# Antibody substitutions against a hemerythrin-like protein

The target is a hemerythrin-like domain-containing protein from Betaproteobacteria.

Target sequence: MAVRVHWDNNYDTGVEVVDARHRQIVAHCNALADCIDHPEGGAAGDRQFDETLAVLMALARESFSIKEVLLAEGGSHEVDDLRFEGEEFDFLASEIMTTENFERIELQSFLALWWRGHLVGAANKFRSLGRQRSVVSDRQ

Starting antibody Fv, numbered sequentially along each chain: VH: EVKLVESGGGLVKPGGSLKLSCTASGITYNNVLMSWVRQIPEKRLEWVASINKKDNTYYPDSVKGRFTISRDNVRNILYLQMSSLRSEDTALYYCARGVFLRYWGQGTLVTVSS VL: DIVMTQAAFSNPVTLGTSASISCRSTKSLLYSNGLNYLYWYLQKPGQSPQLLIYQLVLRASGVPDRFSSSGSGTDFTLRISRVEAEDVGVYYCAQQRMATSTFGGGTKLEIK

Folding the sequences together gives this model.
Amino acid sequence: MAVRVHWDNNYDTGVEVVDARHRQIVAHCNALADCIDHPEGGAAGDRQFDETLAVLMALARESFSIKEVLLAEGGSHEVDDLRFEGEEFDFLASEIMTTENFERIELQSFLALWWRGHLVGAANKFRSLGRQRSVVSDRQ
Amino acid sequence: EVKLVESGGGLVKPGGSLKLSCTASGITYNNVLMSWVRQIPEKRLEWVASINKKDNTYYPDSVKGRFTISRDNVRNILYLQMSSLRSEDTALYYCARGVFLRYWGQGTLVTVSS
Amino acid sequence: DIVMTQAAFSNPVTLGTSASISCRSTKSLLYSNGLNYLYWYLQKPGQSPQLLIYQLVLRASGVPDRFSSSGSGTDFTLRISRVEAEDVGVYYCAQQRMATSTFGGGTKLEIK
């Protein structure tokens, strides 16, 4: 069964550029679900899934780049955890970019679940950084 | 349908070497994570090697330095080179495909005995 | 060093009733992304292992919805509702992240 991600306030990092990219990623997870639930036949359907997946991977790489810079420049204690998640996604990307590695439903469901978990974790990291920086600012 | 067939098992003395092969029908190995998993007869499964499409290799401590996973992308064959074999390496060796170990072969038996 | 532990046998079950199979790990499989990296495999008699459940909650293609998995952290349960004769075999839990895996010892499901 394809998995759809519905935006939840728990996903909001409070950083507009990060949240905008995350919303695009969710939209593409759901576009993959559309490919599963309402398939176009033959080669056209295969191309649609693969093209949607390729855009998702590009969005993901941009999202990790932005988040890593922001957390590192902000002095976050959790930047290493984000880097590990980026490494995990890069590992998965080396296996994901061909549909021969997975049944399409298995891949779609995994990506949707993985990103949903990542969005919550990322939101927590950015909210934690905001609290960290607010405490310093209040002392001055 | 993906079918994986292992070969190269047999009887070998402790300290010896053996090279296992895994072939697939209907699909190639060069774009996917491939793994070797062994099963002590009627008992537990133990992962022993993986290779990803970038040829990065991974091993548990129990076989690191003794086993080498490799593949021939032209012939579409996965290999496991085993050396310094011990009696505890006696097992049925499966090749498996995918990050989730989605597809498995039927296994080839390796017996390490004096 | 993660160790996955399963009882060697389930309680025998009557066809059409439910079975539960437990799995424990020595370290939490719940990561900061809120996901548990737990997998279930079935090995039917004379066959190779087959994937049932990946990432704790996702059923592999072709696996009936009477199979479900739950738990978190270190304690996990596979539930089989309406057990059928073809469900006989050994069930393995595994922790897997990236390219590495650790399997439990397997639990044999028996039918009365």
């Amino acid at each position: 069964m394809a998995v759809r991600v519905h935006w939840d306030n728990n996903y909001d990092t409070g950083v507009e550029v990060v949240d905008a990219r995350h919303r695009q990623i969710v939209a593409h997870c759901n576009a993959l679900a559309d490919c599963i639930d309402h398939p176009e036949g033959g080669a056209a359907g295969d191309r649609q899934f693969d093209e949607t997946l390729a855009v998702l991977m590009a969005l993901a790489r941009e999202s990790f780049s932005i988040k890593e810079v922001l957390l590192a420049e902000g002095g976050s204690h959790e930047v290493d955890d984000l880097r590990f998640e980026g490494e995990e996604f890069d590992f998965l990307a080396s296996e994901i970019m061909t549909t021969e590695n997975f049944e399409r439903i298995e891949l779609q469901s995994f990506l949707a679940l993985w990103w949903r978990g990542h969005l919550v974790g990322a939101a927590n990291k950015f909210r934690s950084l905001g609290r960290q920086r607010s405490v310093v600012s209040d002392r001055q | 349908e993906v079918k994986l067939v292992e070969s190269g098992g047999g009887l070998v003395k402790p300290g010896g070497s053996l090279k296992l092969s895994c072939t697939a029908s209907g699909i190639t190995y060069n774009n996917v994570l491939m793994s070797w998993v062994r099963q002590i007869p009627e008992k537990r499964l133990e992962w022993v090697a993986s290779i990803n499409k970038k040829d990065n290799t991974y091993y548990p401590d129990s076989v690191k330095g003794r086993f080498t996973i490799s593949r021939d992308n032209v012939r579409n064959i996965l290999y496991l080179q085993m050396s310094s074999l011990r009696s505890e390496d006696t097992a049925l060796y499966y090749c498996a495909r995918g990050v989730f170990l989605r597809y498995w072969g039927q296994g080839t038996l390796v017996t390490v005995s004096s | 060093d993660i160790v996955m532990t399963q009882a060697a046998f389930s309680n025998p079950v009557t066809l059409g009733t439910s079975a539960s199979i437990s799995c424990r790990s020595t370290k939490s499989l719940l990561y900061s992304n809120g996901l548990n990296y737990l997998y279930w495999y079935l090995q039917k008699p004379g066959q190779s292992p087959q994937l049932l459940i990946y990432q704790l909650v996702l059923r592999a293609s072709g696996v009936p919805d009477r199979f479900s998995s739950s738990g978190s952290g270190t304690d996990f349960t596979l539930r089989i509702s309406r057990v059928e004769a073809e469900d006989v075999g050994v069930y393995y839990c595994a922790q897997q992240r990236m390219a590495t895996s650790t399997f439990g010892g397997g639990t044999k499901l028996e039918i009365k």

All structures and binding outcomes here are computed predictions, with no measurements behind them.

## Step 1

Problem: Is predicted binding preserved with light-chain Y37->L?

Solution: No, it's reduced. In CDR-L1, Y37 lies against target E88 and hydrogen-bonds to it. Leucine has no hydroxyl to offer the carboxylate, a likely cause, though the variant cannot be placed reliably. The starting design remains the parent sequence.

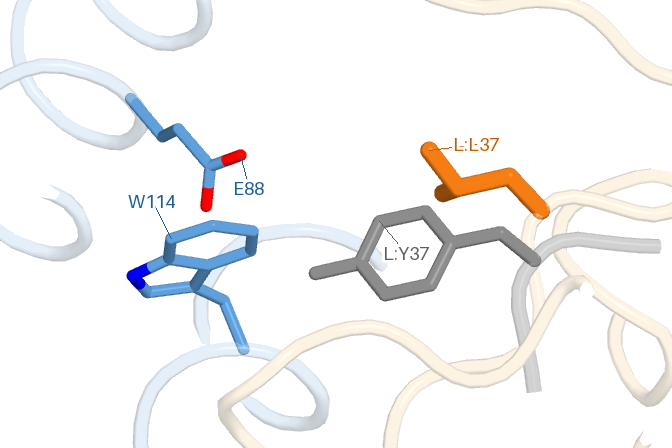
Light-chain Y37->L near target E88 and W114, with the old side chain gray, the new one orange and target residues blue. Only one of the repeated predictions is pictured each time, with dashes for its possible hydrogen bonds; only those that persist from model to model count as bonds in the text.

## Step 2

Problem: Is it true that light-chain N33->D would leave binding unaffected?

Solution: No, predicted binding drops sharply. N33, in CDR-L1, only brushes target E85, E88, W114, G117 and H118. The variant's pose is uncertain, but asparagine's neutral, hydrogen-donating amide may be particularly suited to this acidic neighborhood.

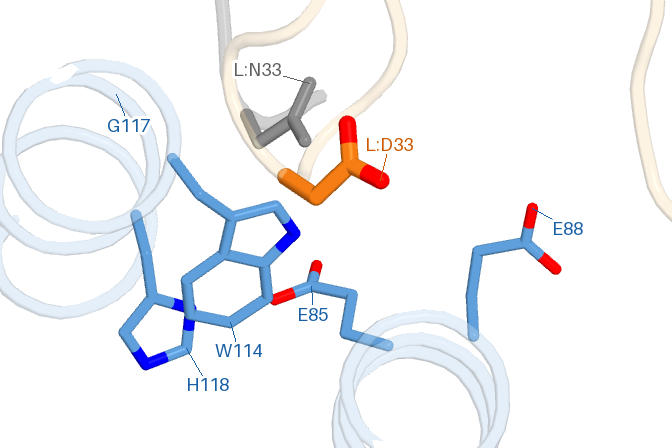
Light-chain N33->D with target E85, E88, W114, G117 and H118.

## Step 3

Problem: Is heavy-chain Y58->I + light-chain L35->F predicted to be beneficial, detrimental or neutral?

Solution: Strongly detrimental. Heavy-chain Y58, in CDR-H2, has no consistent target contact, while light-chain L35, in CDR-L1, nestles against target L113 and W114. That patch may favor leucine's size and shape, but no dependable pose emerges and neither substitution can be blamed alone.

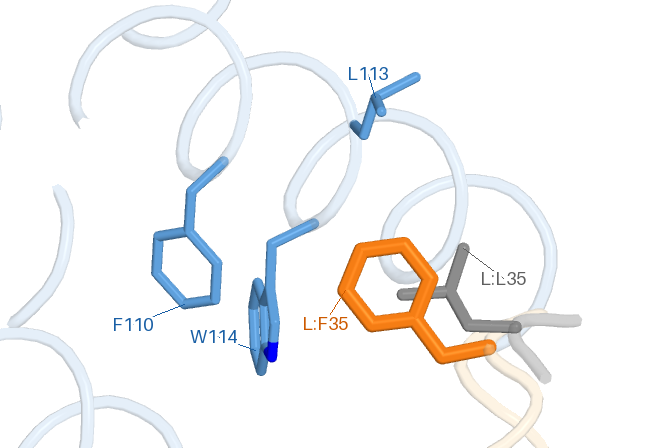
Light-chain L35->F with target F110, L113 and W114.

## Step 4

Problem: How does light-chain Y54->N stack up against the parent sequence?

Solution: Behind it in predicted binding. Framework residue Y54 rests against target E106 and F110 and hydrogen-bonds to the E106 backbone. Asparagine probably lacks the reach and ring surface to do both, although its placement is unresolved.

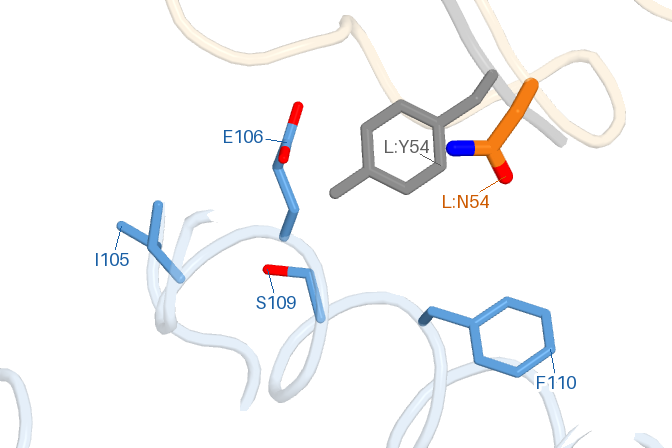
Light-chain Y54->N with target I105, E106, S109 and F110.

## Step 5

Problem: Should heavy-chain T28->Y + F100->L be expected to bind worse than the parent sequence?

Solution: Yes, worse. T28, in CDR-H1, merely grazes target E100, whereas the CDR-H3 ring of F100 meets target F102 and F110. Lost aromatic packing is plausible, but the pose is uncertain and the two effects cannot be separated.

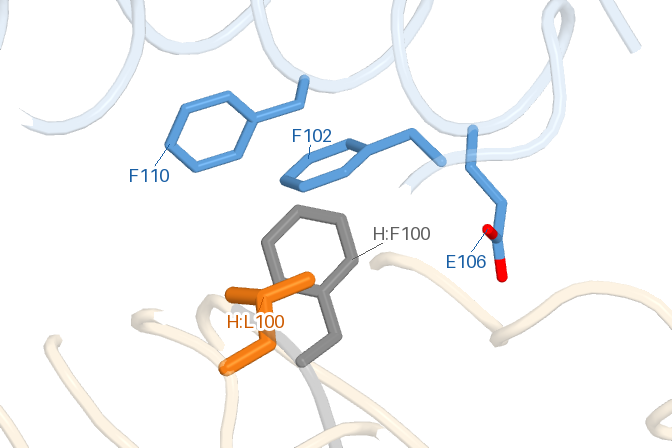
Heavy-chain F100->L with target F102, E106 and F110.

## Step 6

Problem: Is binding lost with heavy-chain Y103->R?

Solution: No, it's predicted to be preserved. Neither residue keeps a lasting target contact from this CDR-H3 position, which may explain why the added charge matters little. The parent sequence stays.

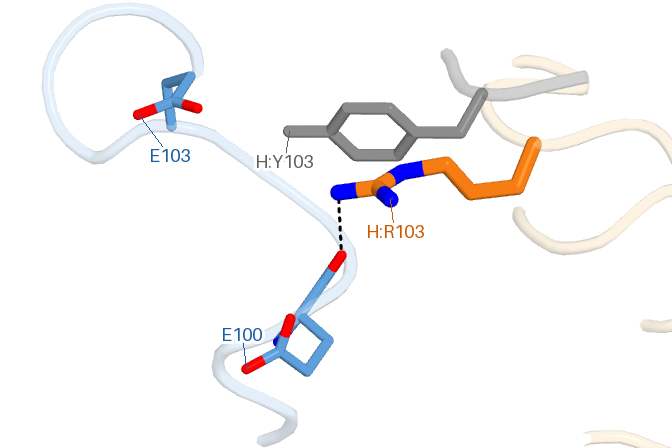
Heavy-chain Y103->R with target E100 and E103.

## Step 7

Problem: Does light-chain Q55->Y preserve predicted binding?

Solution: It preserves and improves it, and becomes the parent sequence. In CDR-L2, glutamine leans on target L113, while tyrosine meets F110, whose ring probably suits an aromatic partner.

Heavy-chain V99 also gains a backbone hydrogen bond to target E95, and heavy-chain F100 and R102 reach target L92 and F102, respectively. Light-chain Y54 loses its bond to the target E106 backbone.

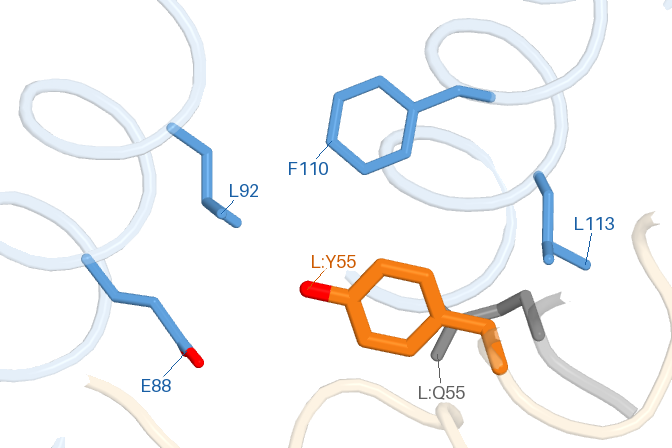
Light-chain Q55->Y with target E88, L92, F110 and L113.

## Step 8

Problem: Would light-chain L35->A leave binding unaffected?

Solution: No, binding is predicted to drop. Alanine gives up leucine's hold on target L113 and W114. Light-chain Y55 picks up W114 and Y54 regains its backbone bond, but the heavy-chain contacts gained in step 7 disappear. The hydrophobic patch seems to need a leucine-sized side chain.

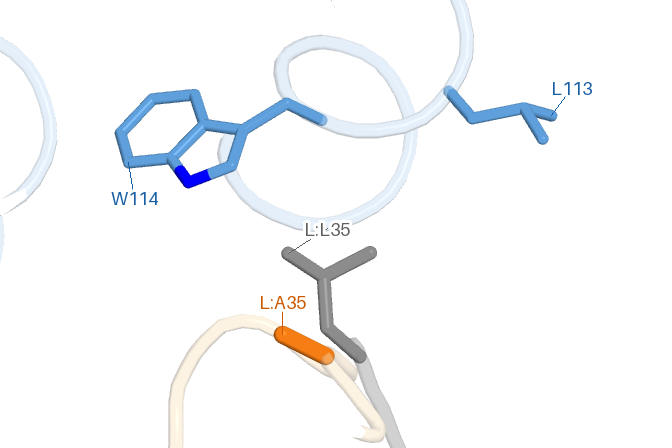
Light-chain L35->A with target L113 and W114.

## Step 9

Problem: Which label fits heavy-chain R102->Y: beneficial, detrimental or neutral?

Solution: Detrimental, as modelled. This CDR-H3 arginine lies against target F102 and forms a salt bridge with E106. Tyrosine instead meets target F91, L92 and E95, while light-chain Y54 loses hold of E106. The new packing apparently cannot replace the charge pair.

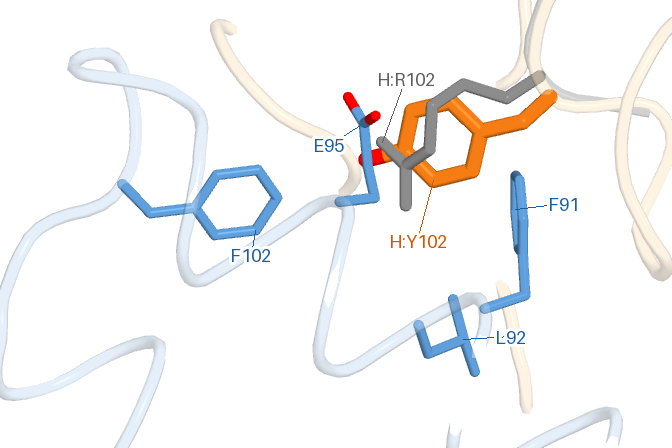
Heavy-chain R102->Y with target F91, L92, E95 and F102, the old binder overlaid on the new pose.

## Step 10

Problem: How does heavy-chain V32->K compare with the parent sequence?

Solution: Far behind it in predicted binding. In CDR-H1, valine sits against target E95, whereas lysine reaches T99 and forms no salt bridge. Some contacts appear elsewhere, but heavy-chain V99 and light-chain Y54 lose their hydrogen bonds to target E95 and E106, respectively. A compact side chain probably seats this region better.

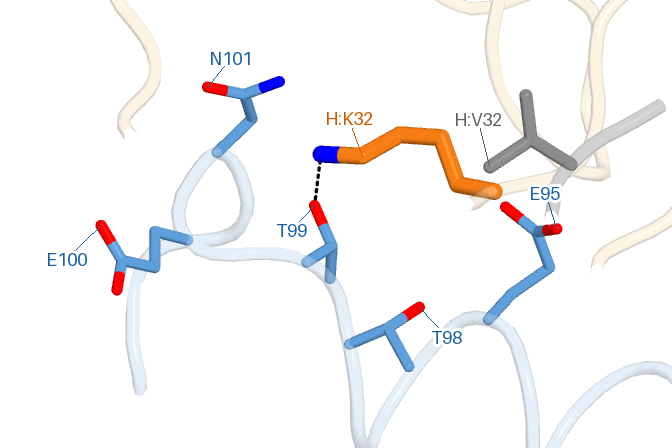
Heavy-chain V32->K with target E95, T98, T99, E100 and N101.

## Step 11

Problem: Is heavy-chain N31->D expected to bind worse than the parent sequence?

Solution: No, it should bind better, and it is carried forward. This CDR-H1 asparagine skims target E95 and T98, while aspartate settles against T98. That small change does not clearly explain the gain.

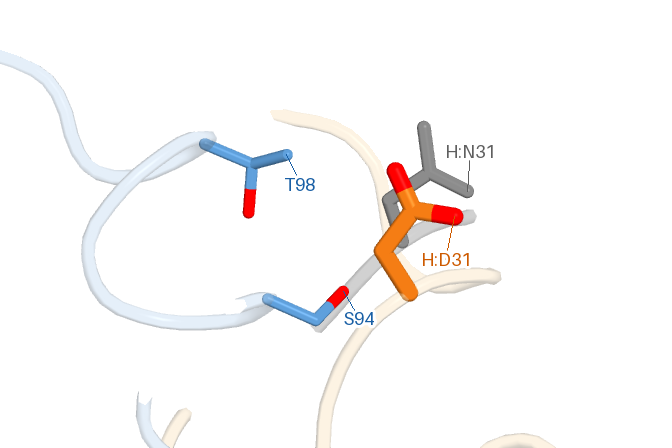
Heavy-chain N31->D with target S94 and T98.

## Step 12

Problem: Is binding lost with heavy-chain F100->P + light-chain N33->E?

Solution: Yes, predicted binding declines steeply. Heavy-chain F100 contacts target L92 and F110, but proline only grazes F91. Light-chain E33 leaves asparagine's neighbors and brushes target L113 and R116. The pose shifts, and hydrogen bonds to target D81, E95 and E106 go. Losing the ring, losing the amide or both could be responsible.

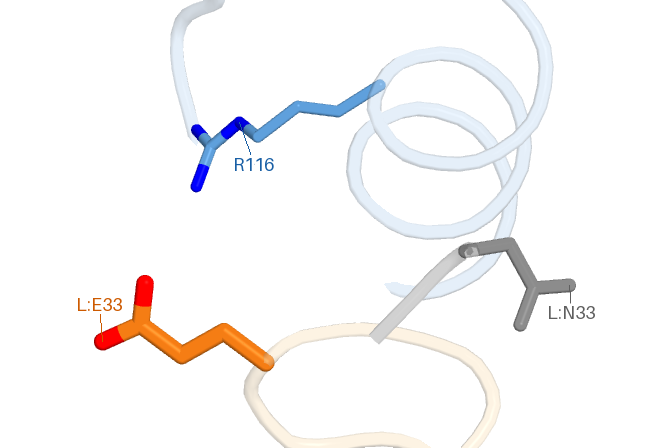
Light-chain N33->E with target R116, the old binder overlaid on the new pose.

## Step 13

Problem: Is predicted binding preserved with heavy-chain V99->I?

Solution: Yes, essentially preserved. In CDR-H3, isoleucine keeps valine's contact with target L92 and its backbone bond to E95, but loses packing against F91 and E95. Target E88 trades a salt bridge with light-chain R97 for a hydrogen bond with light-chain Y55. These changes appear to balance, and valine stays.

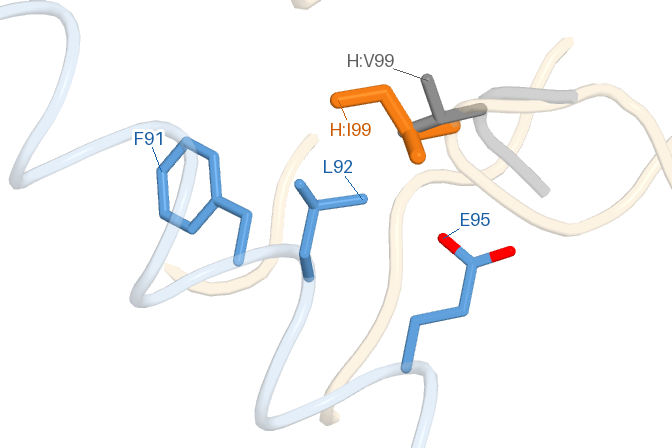
Heavy-chain V99->I with target F91, L92 and E95.

## Step 14

Problem: Is it true that heavy-chain Y103->A + light-chain G34->Y would leave binding unaffected?

Solution: No, predicted binding rises, and both substitutions join the parent sequence. Heavy-chain A103 gives up only glancing contacts with target T99 and E100. In CDR-L1, where glycine just skimmed target G117, tyrosine covers G117, V120 and G121 and hydrogen-bonds to N124.

Glycines leave a helix face open for a ring to lie on. That is a plausible source of the gain, though neither substitution is tested alone.

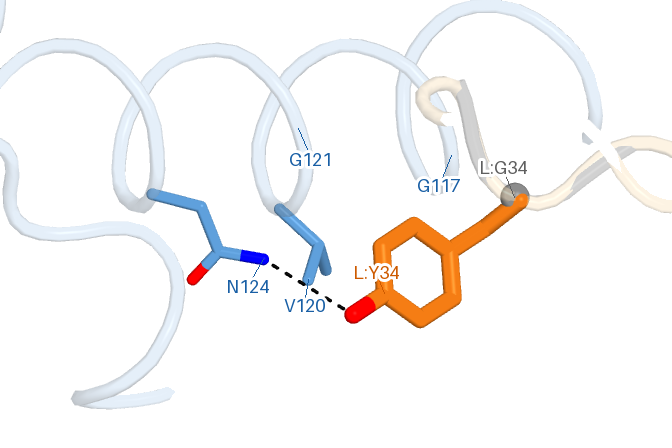
Light-chain G34->Y with target G117, V120, G121 and N124.

## Step 15

Problem: Is heavy-chain D31->S + light-chain N33->A beneficial, detrimental or neutral?

Solution: Strongly detrimental, by prediction. Heavy-chain S31 loses aspartate's faint contacts with target S94, E95 and T98. Light-chain A33 moves from the E85 and E88 region to target V120, while light-chain Y34 slips from G117 toward R116 and S32 loses its bond to D81. The asparagine may help position CDR-L1, but either substitution could contribute.

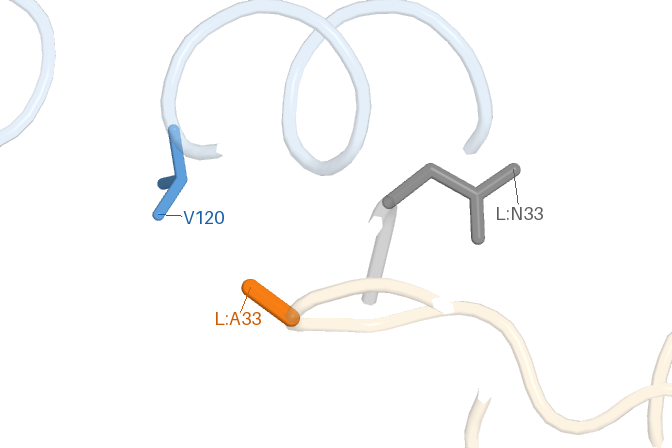
Light-chain N33->A with target V120, the old binder overlaid on the new pose.

## Step 16

Problem: How does heavy-chain G98->D + R102->A stack up against the parent sequence?

Solution: Far behind it in predicted binding. In CDR-H3, G98 only brushes target E95, and aspartate adds a hydrogen bond to N101. Alanine gives up arginine's contact with target F102 and its salt bridge to E106, and heavy-chain K53 loses its bridge to target D90. A more negative loop probably suits this acidic surface poorly, though the blame cannot be divided.

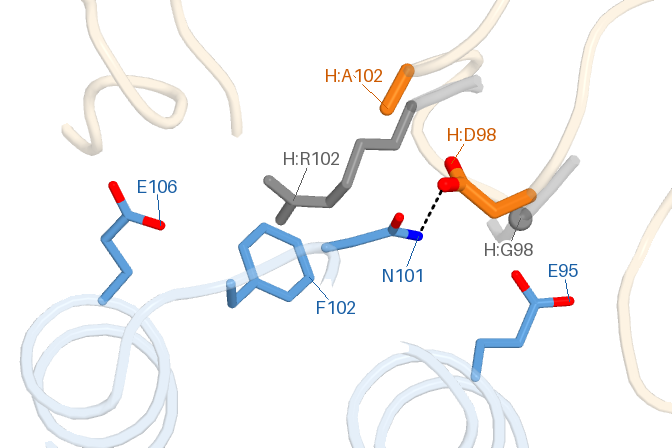
Heavy-chain G98->D + R102->A with target E95, N101, F102 and E106.

## Step 17

Problem: Should heavy-chain K54->N + light-chain Y34->G be expected to bind worse than the parent sequence?

Solution: Yes, worse. In CDR-H2, K54 forms a salt bridge with target E87 and rests against F91, while asparagine only grazes them. Light-chain G34 abandons tyrosine's contacts from target G117 to N124, and light-chain R97 loses its bridge to E88. Either substitution could account for the decline, and both are dropped.

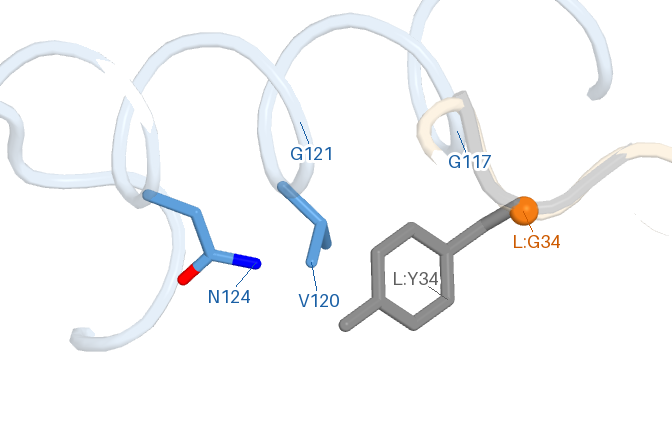
Light-chain Y34->G with target G117, V120, G121 and N124.

## What the target wants from a binder

The best design comes from step 14 and carries heavy-chain N31->D + Y103->A and light-chain G34->Y + Q55->Y. It is predicted to bind far better than the start, with a confidently modelled interface.

Final sequence: VH: EVKLVESGGGLVKPGGSLKLSCTASGITYNDVLMSWVRQIPEKRLEWVASINKKDNTYYPDSVKGRFTISRDNVRNILYLQMSSLRSEDTALYYCARGVFLRAWGQGTLVTVSS VL: DIVMTQAAFSNPVTLGTSASISCRSTKSLLYSNYLNYLYWYLQKPGQSPQLLIYYLVLRASGVPDRFSSSGSGTDFTLRISRVEAEDVGVYYCAQQRMATSTFGGGTKLEIK

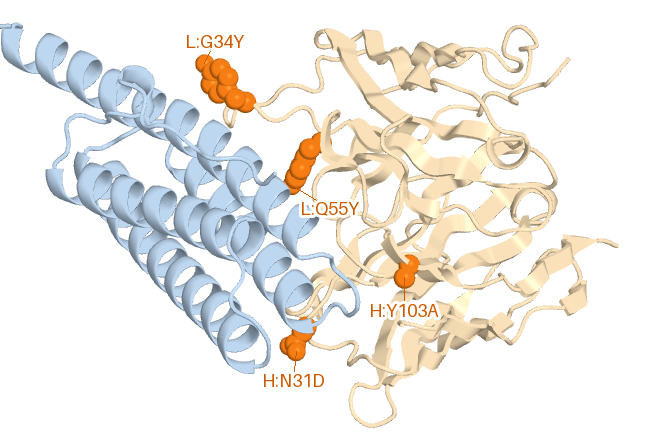
The final complex, with the target pale blue, the binder pale orange and side chains that differ from the start as orange spheres.

The predictions favor aromatic and aliphatic side chains over the target's hydrophobic helix faces. Light-chain Y55 covers target F110 and W114, light-chain L35 fits L113 and W114, and heavy-chain F100 meets L92 and F110. Light-chain Y34 extends the interface to the glycine-rich face near target V120, though its benefit is not isolated.

The target's acidic residues favor positive charges and hydrogen-bond donors. Heavy-chain R102, K53 and K54 pair with target E106, D90 and E87, respectively. Light-chain R97 and Y37 hold target E88, and light-chain Y54 holds E106. Of these, R102, Y37 and Y54 have support from single substitutions.

On the heavy chain, the models also prefer compact valine at 32 and aspartate over asparagine at 31. Position 99 accepts valine or isoleucine, and 103 is tolerant.

The predictions argue against shrinking light-chain L35, Y37 or Y54, removing the charge of heavy-chain R102, or putting lysine at heavy-chain 32. They also favor keeping light-chain N33: its contacts look faint, yet every variant that replaces it, alone or in a pair, is predicted to bind far worse.